# Designing an antibody Fv against a Streptomyces IPT/TIG domain

A glutamate stands out at this binding site, set between a tryptophan and a run of three glycines that offer little but backbone. It belongs to the target, an IPT/TIG domain-containing protein from Streptomyces. The binder is an antibody Fv with a heavy chain (VH) and a light chain (VL).

Target sequence: MMTMSLQIDSIDPAQGKQGDQVTLTGTLLRAQALRWGEEEWEEGQWEGGGSKPGEAEIYFTVPEGEGTIQVVAVNGDEQSNAVEFTYV

Starting design: VH: QVQLVQSGAEVKKPGASVKVSCKGSGYTFTRYSIHWVRQAPGQRLEWIGEINTENGDTKYNQKFKGRVTLTVDISASTAYMELSSLRSEDTAVYYCARPLFSIWWLTAFAIWGQGTLVTVSS VL: DVVMTQSPLSLPVTPGEPASISCRSSQSLLYYDDLYLLNWYLQKPGQSPQLLIYGASFRRSGVPDRFSGSGSGTDFTLKISRVEAEDVGVYYCMQGLQTPLTFGQGTKVEIK

Structure prediction before any mutation:
């Protein structure tokens, strides 16, 4: 069984405003979608990458919004831990 | 939507050159490499090379040594493949493709251009 | 260069039946831990290739779950649990471990 459980290890920056670029780092190669609060984002609203072997990154641009948002990587019914982004 | 759109079909004589364009849209162009792959009629897919769209660094399949040049125009979000000294066996559909992820060690072509038929005949 | 060999090269199927395509590489495709850099593509008639499977077993988003990839080392398999008419086309495996990136010969799946 090959299992690479979805896990977000970091979010950088964890605070910002609309238009800022955010990077998630973790075990993310199997991510098919990103959940931003109650919205599920499709390909094009986030991008996948990585700079180190065995470690993946997800990039996205902060949309219009306010408050504190829960961010989760998703593959069907499987989801990662949540991390938070806060609008300032 | 993420897409790659290529220039139109070309008919060339042996010895000529062809330059195919590939415009990326719907994503951060400089984050992903662009690869070129061709398919001669009835043949398997054949990798030609790749270009790092941020800095212009290239890798080429040795089979095409000296005949292929890959370039980018970042301001136009467009990659180019130029193939020179054309021969009849270069008749093929030429594709540009982008990896699923911007991970240098993981190449899985998720986004493909529509293909450009290059016909080389006398 | 890493040589990729597919079998069968032609696979006539009846809709609703399973299909299995083998791909062997001339050397191990292991990159890291249990990650094998083996991809599967489907090229439907008149279309560009489309990515089905990456990392030997990871299904791309939007690809039906009737497609599954497996294997390790030098031996890899693509399975279609119940073939549908829209699954016809040529299936290619590709190794992504080292340049030049190389493809198998293709397996033509067609309705008989």
């Amino acid at each position: 069984m090959m299992t690479m459980s979805l896990q977000i290890d970091s979010i950088d920056p964890a605070q910002g405003k609309q238009g800022d670029q955010v990077t998630l780092t973790g075990t993310l190669l199997r991510a098919q979608a990103l959940r931003w609060g109650e919205e599920e984002w499709e390909e094009g609203q986030w991008e996948g990458g990585g700079s180190k072997p065995g470690e993946a990154e997800i990039y996205f641009t902060v949309p219009e919004g306010e408050g504190t948002i829960q961010v989760v990587a998703v593959n069907g019914d499987e989801q990662s831990n949540a991390v938070e982004f806060t609008y300032v | 939507q993420v897409q790659l759109v290529q220039s139109g079909a070309e008919v060339k004589k042996p010895g000529a050159s062809v330059k195919v364009s590939c415009k990326g849209s719907g994503y951060t162009f400089t984050r992903y490499s662009i690869h070129w792959v061709r398919q001669a009629p009835g043949q398997r897919l054949e990798w030609i090379g790749e270009i790092n769209t941020e800095n212009g660094d290239t890798k080429y399949n040795q089979k095409f040594k000296g005949r292929v040049t890959l370039t980018v125009d970042i301001s136009a979000s467009t990659a180019y493949m130029e193939l020179s000294s054309l021969r009849s066996e270069d008749t093929a559909v030429y594709y540009c493709a982008r990896p699923l992820f911007s991970i240098w060690w993981l190449t899985a072509f998720a986004i493909w251009g529509q293909g450009t038929l290059v016909t080389v005949s006398s | 260069d890493v040589v990729m060999t597919q079998s069968p090269l032609s696979l006539p199927v009846t809709p609703g039946e399973p299909a299995s395509i083998s791909c062997r590489s001339s050397q191990s495709l292991l990159y890291y831990d249990d990650l094998y850099l083996l991809n599967w593509y489907l090229q439907k008639p008149g279309q560009s290739p489309q990515l089905l499977i990456y990392g030997a077993s990871f299904r791309r988003s939007g690809v039906p779950d009737r497609f599954s990839g497996s294997g390790s080392g030098t031996d890899f398999t693509l399975k279609i649990s119940r073939v549908e008419a829209e699954d016809v086309g040529v299936y290619y495996c590709m190794q992504g471990l080292q340049t030049p990136l190389t493809f198998g010969q293709g397996t033509k799946v067609e309705i008989k």

Numbering runs sequentially along each chain, not by an antibody scheme. Every structure and effect described here comes from computational prediction rather than measurement.

Design 1. VH Y32D replaces a CDR-H1 tyrosine that lies against that glutamate, target E47, and hydrogen-bonds to the backbone of target G48. Binding is expected to fall sharply relative to the starting design, which remains the running best. No reliable pose emerges, but losing the ring and placing an acid beside E47 are both plausible costs.

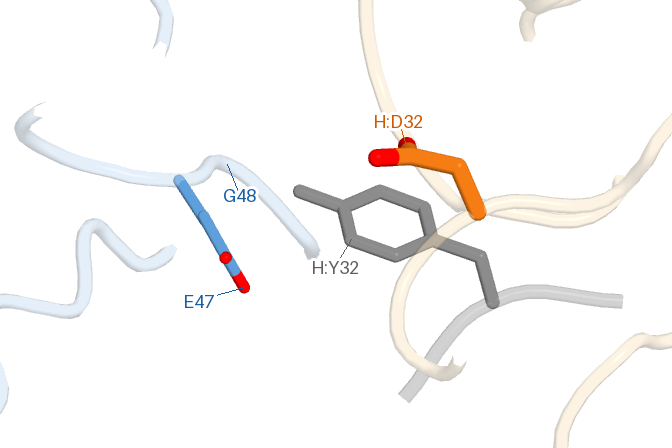
VH Y32D beside target E47 and G48, with the old side chain gray, the new one orange and target residues blue. Only one of the repeated predictions is pictured each time, with dashes for its possible hydrogen bonds; the text goes by what most predictions agree on, which may be fewer bonds.

Design 2. VH Y32K exchanges the same tyrosine, the partner of target E47 and G48, for lysine. This variant is predicted to be a much weaker binder, and its placement is uncertain. Since neither charge substitutes for tyrosine, the position probably depends on the ring and its hydrogen bond.

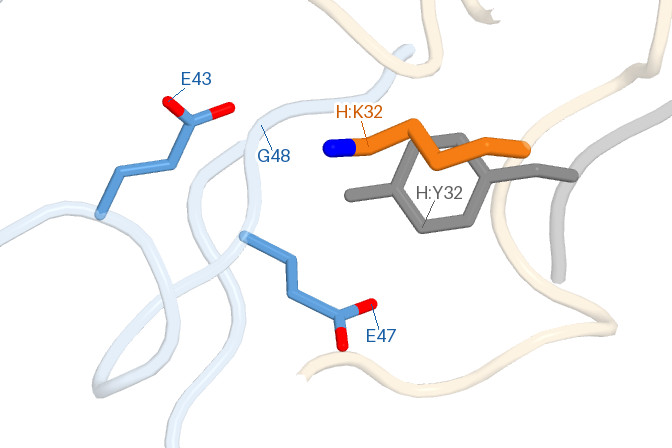
VH Y32K with target E43, E47 and G48.

Design 3. VL F58D changes a CDR-L2 phenylalanine resting on target M4 and R30. The modelled complex seems more loosely bound and has no dependable pose. Aspartate could in principle pair with arginine, but a broad nonpolar face likely suits these long side chains better.

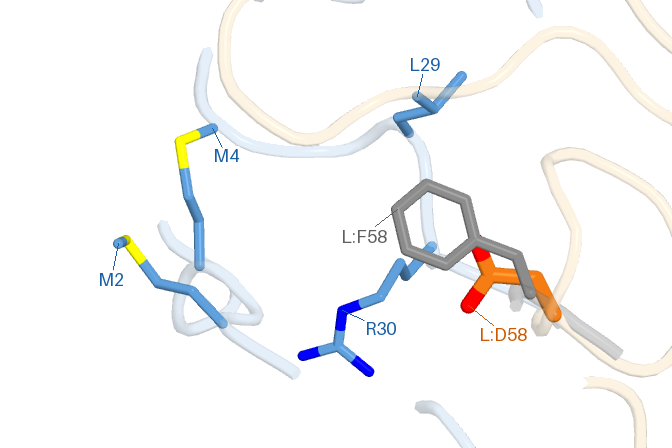
VL F58D with target M2, M4, L29 and R30.

Design 4. VL Y36D alters a CDR-L1 tyrosine with no consistent target contact. The prediction reads as a probable loss in affinity. The variant cannot be placed with confidence, and contacts do not explain the result; the tyrosine may support the binder's own loops.

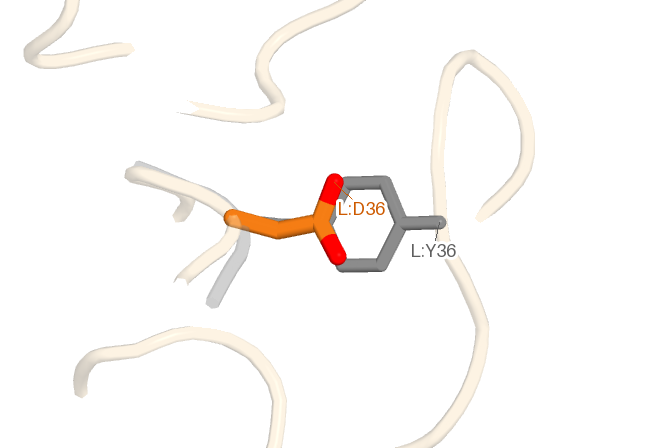
VL Y36D, with no target residue near enough to draw.

Design 5. VL D34L replaces a CDR-L1 aspartate that also has no steady partner on the target. Predicted binding improves greatly, and this becomes the running best. The leucine settles against target M2, P53 and G54, while VL Y32 leaves G54 and VH S102 loses a hydrogen bond to target G48. Covering this nonpolar patch with a nonpolar side chain apparently outweighs those losses.

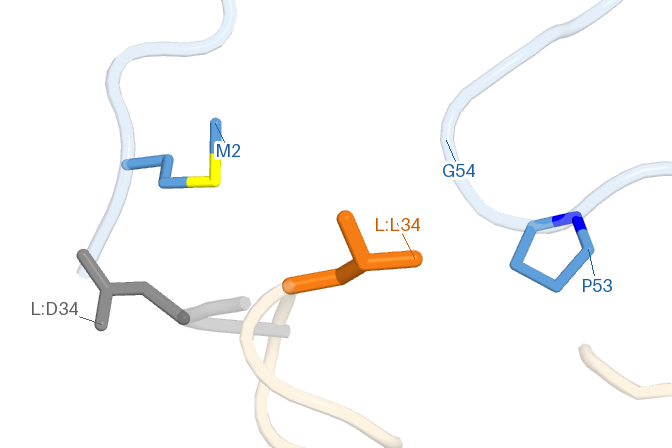
VL D34L with target M2, P53 and G54.

Design 6. VH S102L changes a CDR-H3 serine whose backbone hydrogen-bonds to the backbones of target G48 and G50. Binding is expected to drop far below that of the running best. No trustworthy pose results, but a larger side chain may disturb the close approach that backbone pairing needs.

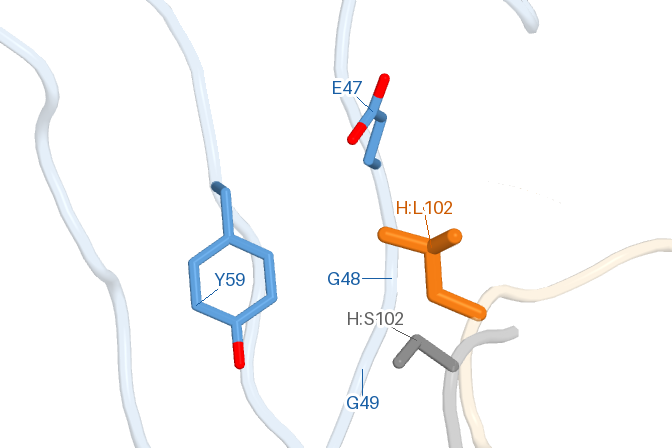
VH S102L with target E47, G48, G49 and Y59.

Design 7. VH I103Q/W105I changes two CDR-H3 residues: the isoleucine lies over target G49 and G50, and the tryptophan against target L29 and P53. The variant is computed to be a far weaker binder, with no settled pose. Losing the broad tryptophan surface could be responsible, though the two mutations cannot be separated here.

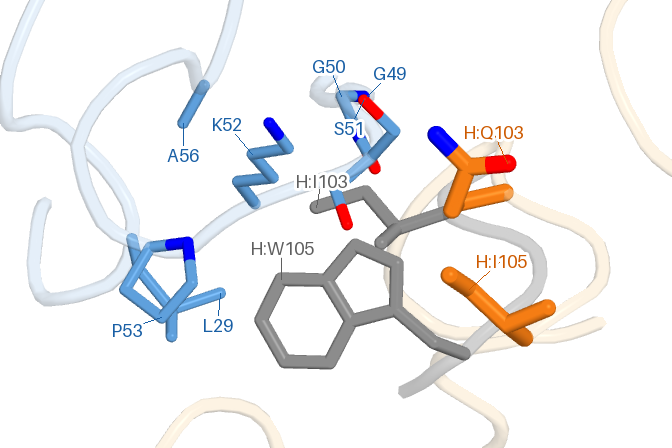
VH I103Q/W105I with target L29, G49, G50, P53 and their neighbours.

Design 8. VH I103S puts serine in place of the isoleucine covering target G49 and G50. In the model, the complex seems less tightly bound. The serine hydrogen-bonds to both glycine backbones, VH S102 trades its backbone pairing with G50 for another bond to target G48, and VH W105 reaches target K52. The new bonds may not repay the lost packing, since polar groups must shed water to form them.

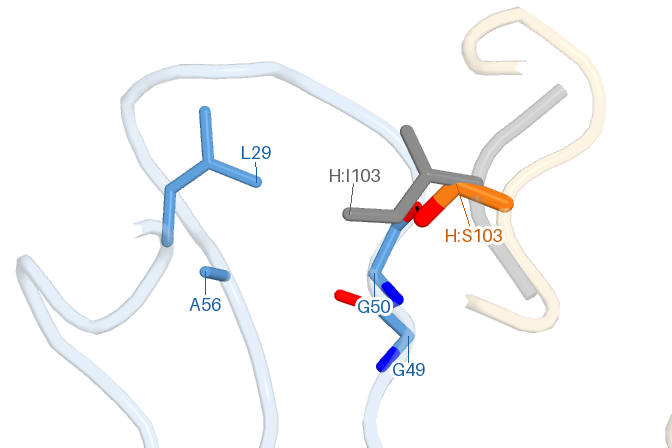
VH I103S with target L29, G49, G50 and A56.

Design 9. VH F101W/I103S combines that serine, beside target G49 and G50, with a larger ring where phenylalanine touches target L29, W46 and G48. The computed result is a probable gain in affinity, and both mutations enter the running best. The tryptophan keeps the old contacts and adds target L28, G49, A56 and I58, while the serine bonds as before. Because I103S alone is unfavorable, the gain points to F101W, which likely fills this largely nonpolar area more completely.

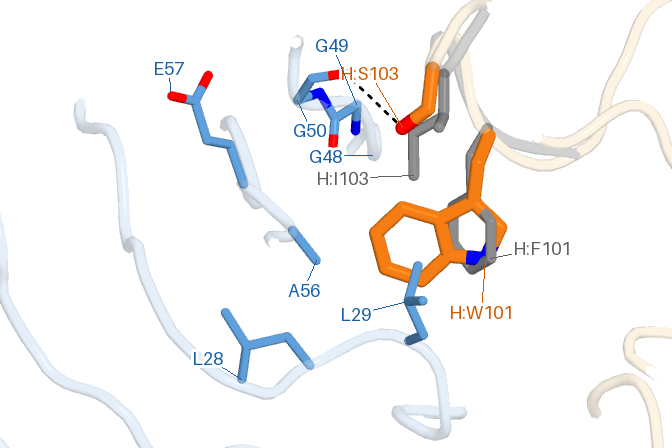
VH F101W/I103S with target L28, L29, G48, G49, G50, A56 and E57.

Design 10. VH S102R replaces the serine that now bonds to the target G48 backbone through both its main chain and its hydroxyl. Predicted binding weakens. Arginine keeps the main-chain bond, forms a salt bridge with target E47 and lies against target Y59. However, the hydroxyl bond is gone, VH T28 loses its bonds to E47, and VH R31 no longer packs there. The new salt bridge seems to come at the expense of existing interactions.

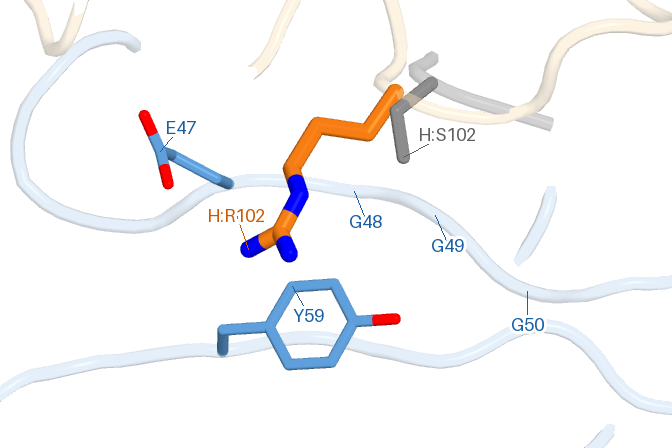
VH S102R with target E47, G48, G49, G50 and Y59.

Design 11. VH W104P removes a CDR-H3 tryptophan that touches target S51 and hydrogen-bonds to its backbone. Binding is expected to increase, and the mutation joins the running best. Proline only grazes target G50, and VH W105 loses a contact with target G54, so contacts do not account for the gain. Proline restricts the backbone and may hold the loop in a useful shape.

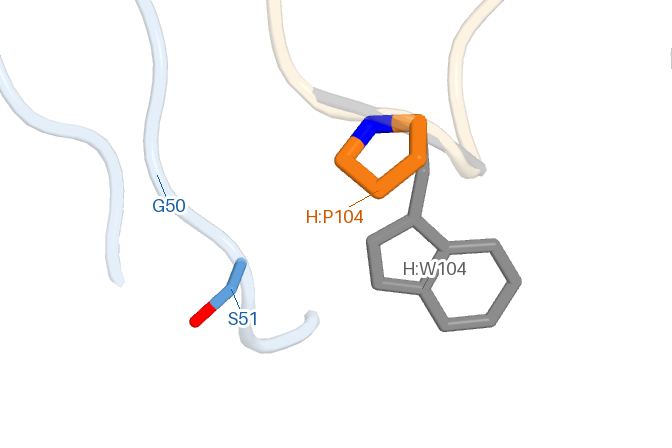
VH W104P with target G50 and S51.

Design 12. VH W101G/VL L34G removes two side chains: the tryptophan against target L28, L29, W46, G48, G49 and I58, and the leucine against target M2 and P53. This is predicted to be the weaker binder by a wide margin, and it finds no convincing pose. Glycine presumably leaves both patches uncovered, although each mutation's share is unknown.

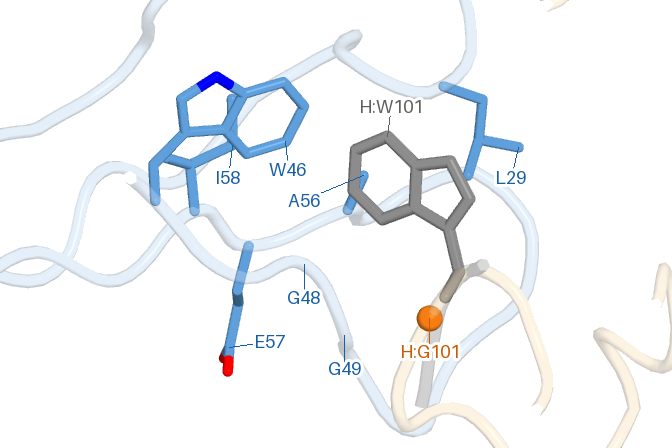
VH W101G, laid onto the earlier design's pose, with target L29, W46, G48, I58 and their neighbours.

Design 13. VH W101Q/S103G changes that same tryptophan, in the patch around target L29, and the serine bonded to target G49 and G50. The predicted complex seems much more loosely bound. Glutamine hydrogen-bonds to the L29 backbone but packs only against L29 and G48, and glycine hardly reaches G50. Reduced nonpolar contact and the missing serine bonds may both contribute.

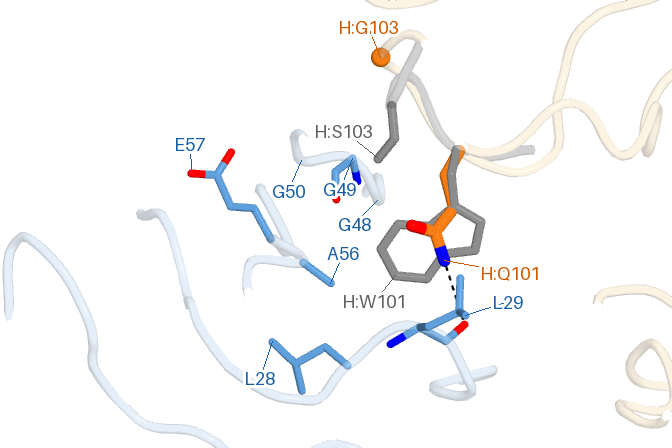
VH W101Q/S103G with target L28, L29, G48, G49, G50 and their neighbours.

Design 14. VH T28Y replaces a CDR-H1 threonine that hydrogen-bonds to target E47 through both backbone and side chain. The model suggests a loss in affinity. Tyrosine merely brushes target Q21, E47 and T61; VH Y32 also loses its bond to target G48, and VH W101 its contact with target I58. Releasing E47 may shift the neighbouring loops.

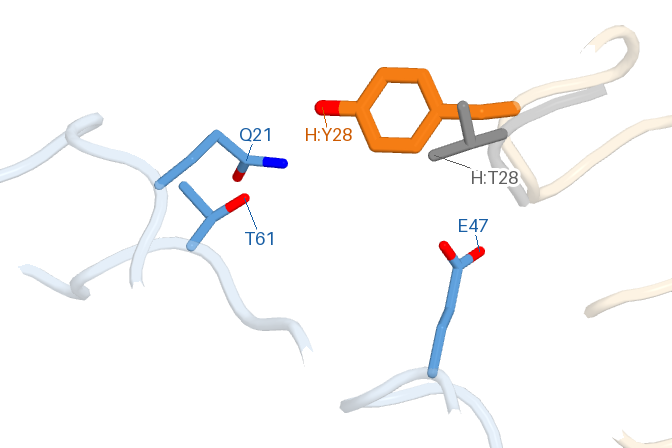
VH T28Y with target Q21, E47 and T61.

Design 15. VH W105R/VL Y54W changes the tryptophan lying across target L29, S51, K52 and P53, and a framework tyrosine bonded to the L29 backbone. Computed binding weakens greatly. Arginine finds no lasting contact, and the new VL tryptophan touches L29 without the hydrogen bond. Either loss could matter, and a positive charge near K52 may add to the cost.

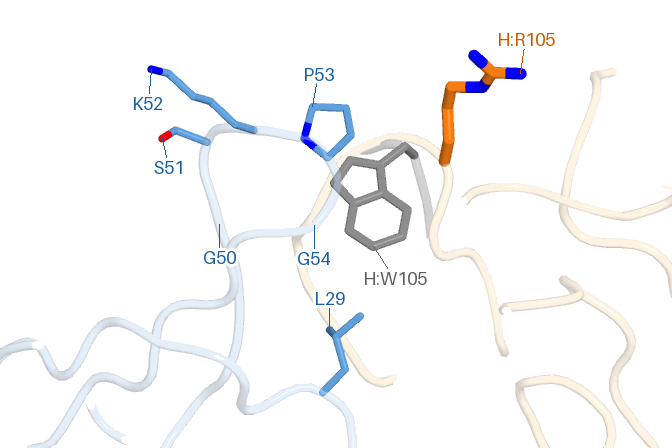
VH W105R with target L29 and the loop from G50 to G54.

Design 16. VH T28H puts histidine in place of the threonine bonded to target E47. Binding is expected to stay about level with the running best, which keeps threonine. Histidine preserves the backbone and side-chain bonds to E47 and also leans against it, suggesting that this bonding matters more than small size.

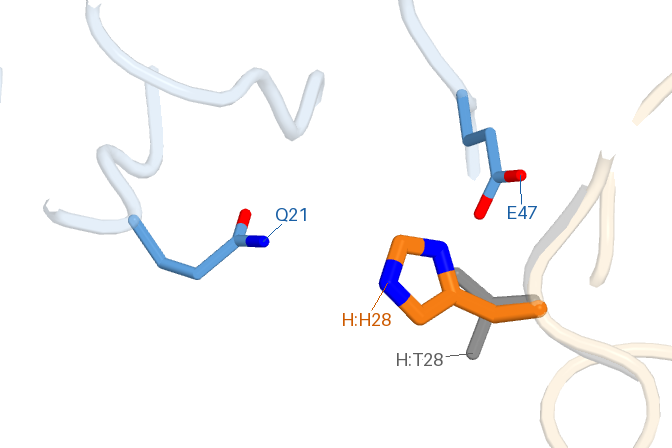
VH T28H with target Q21 and E47.

Design 17. VH T28K swaps the same threonine, with its bonds to target E47, for lysine. The variant is modelled as the weaker binder. Lysine scarcely meets E47, and the contacts of VH Y32 with target G48 and VH W101 with target I58 again disappear. An opposite charge apparently cannot replace well-placed hydrogen bonds.

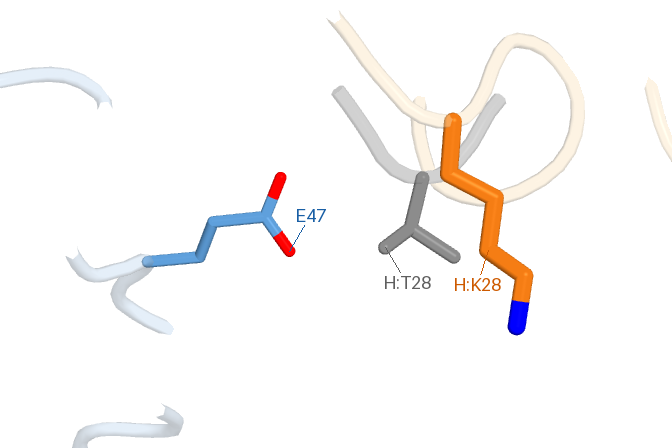
VH T28K with target E47.

Design 18. VH W101F/VL L34G shrinks the tryptophan that spans the target's L28, L29 and I58 patch, and removes the leucine on target M2 and P53. The computed complex seems far more loosely bound. Phenylalanine reaches only target L29, W46 and G48, while glycine just skims target M1 and M2. Both changes probably cost packing, in line with designs 5 and 9, but neither is isolated here.

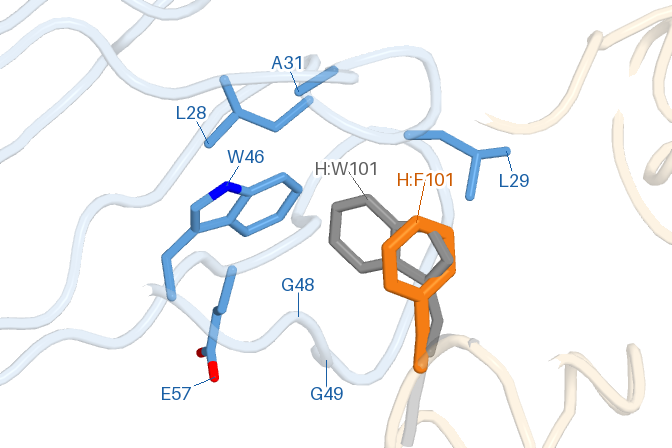
VH W101F with target L28, L29, W46, G48 and their neighbours.

The overall best is design 11, which carries VH F101W/I103S/W104P and VL D34L. It is predicted to bind much more strongly than the starting design, and its interface is modelled with confidence.

Final design: VH: QVQLVQSGAEVKKPGASVKVSCKGSGYTFTRYSIHWVRQAPGQRLEWIGEINTENGDTKYNQKFKGRVTLTVDISASTAYMELSSLRSEDTAVYYCARPLWSSPWLTAFAIWGQGTLVTVSS VL: DVVMTQSPLSLPVTPGEPASISCRSSQSLLYYDLLYLLNWYLQKPGQSPQLLIYGASFRRSGVPDRFSGSGSGTDFTLKISRVEAEDVGVYYCMQGLQTPLTFGQGTKVEIK

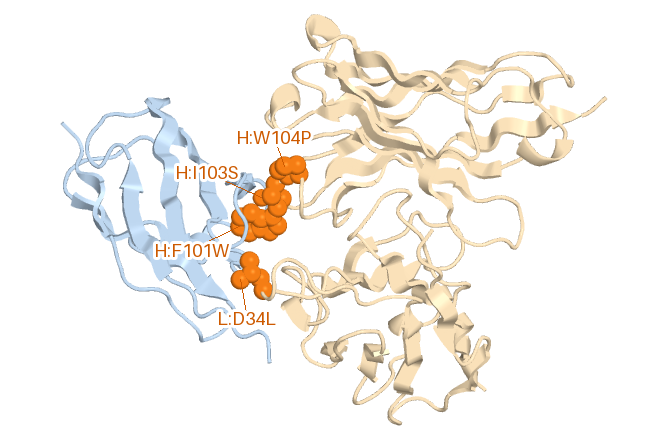
The final complex, with the target pale blue, the binder pale orange and side chains that differ from the start as orange spheres.

The predictions favor a binder that pairs with the target's glycine backbone and covers the nonpolar surfaces nearby. In CDR-H3, that means tryptophan at VH 101 for the patch around target L29, W46 and I58, and a small serine at VH 102 against target G48. Serine at VH 103 works alongside that tryptophan but is no improvement alone. Proline is favored at VH 104, perhaps for loop shape, and VH W105 is retained against the target's S51 to P53 loop.

Around target E47, the predictions favor tyrosine at VH 32 and a hydrogen-bonding threonine or histidine at VH 28, with the unvaried VH R31 supplying a salt bridge. On VL, they favor leucine at 34 for target M2 and P53 and phenylalanine at 58 for target M4 and R30, with Y36 and Y54 left in place.

They disfavor bulky side chains at VH 102, stripping back the nonpolar contacts, and replacing these aromatics with charged residues. A complementary charge nearby is not enough to justify a mutation: at VH 28, 32 and 102 and at VL 58, adding one lowers predicted binding.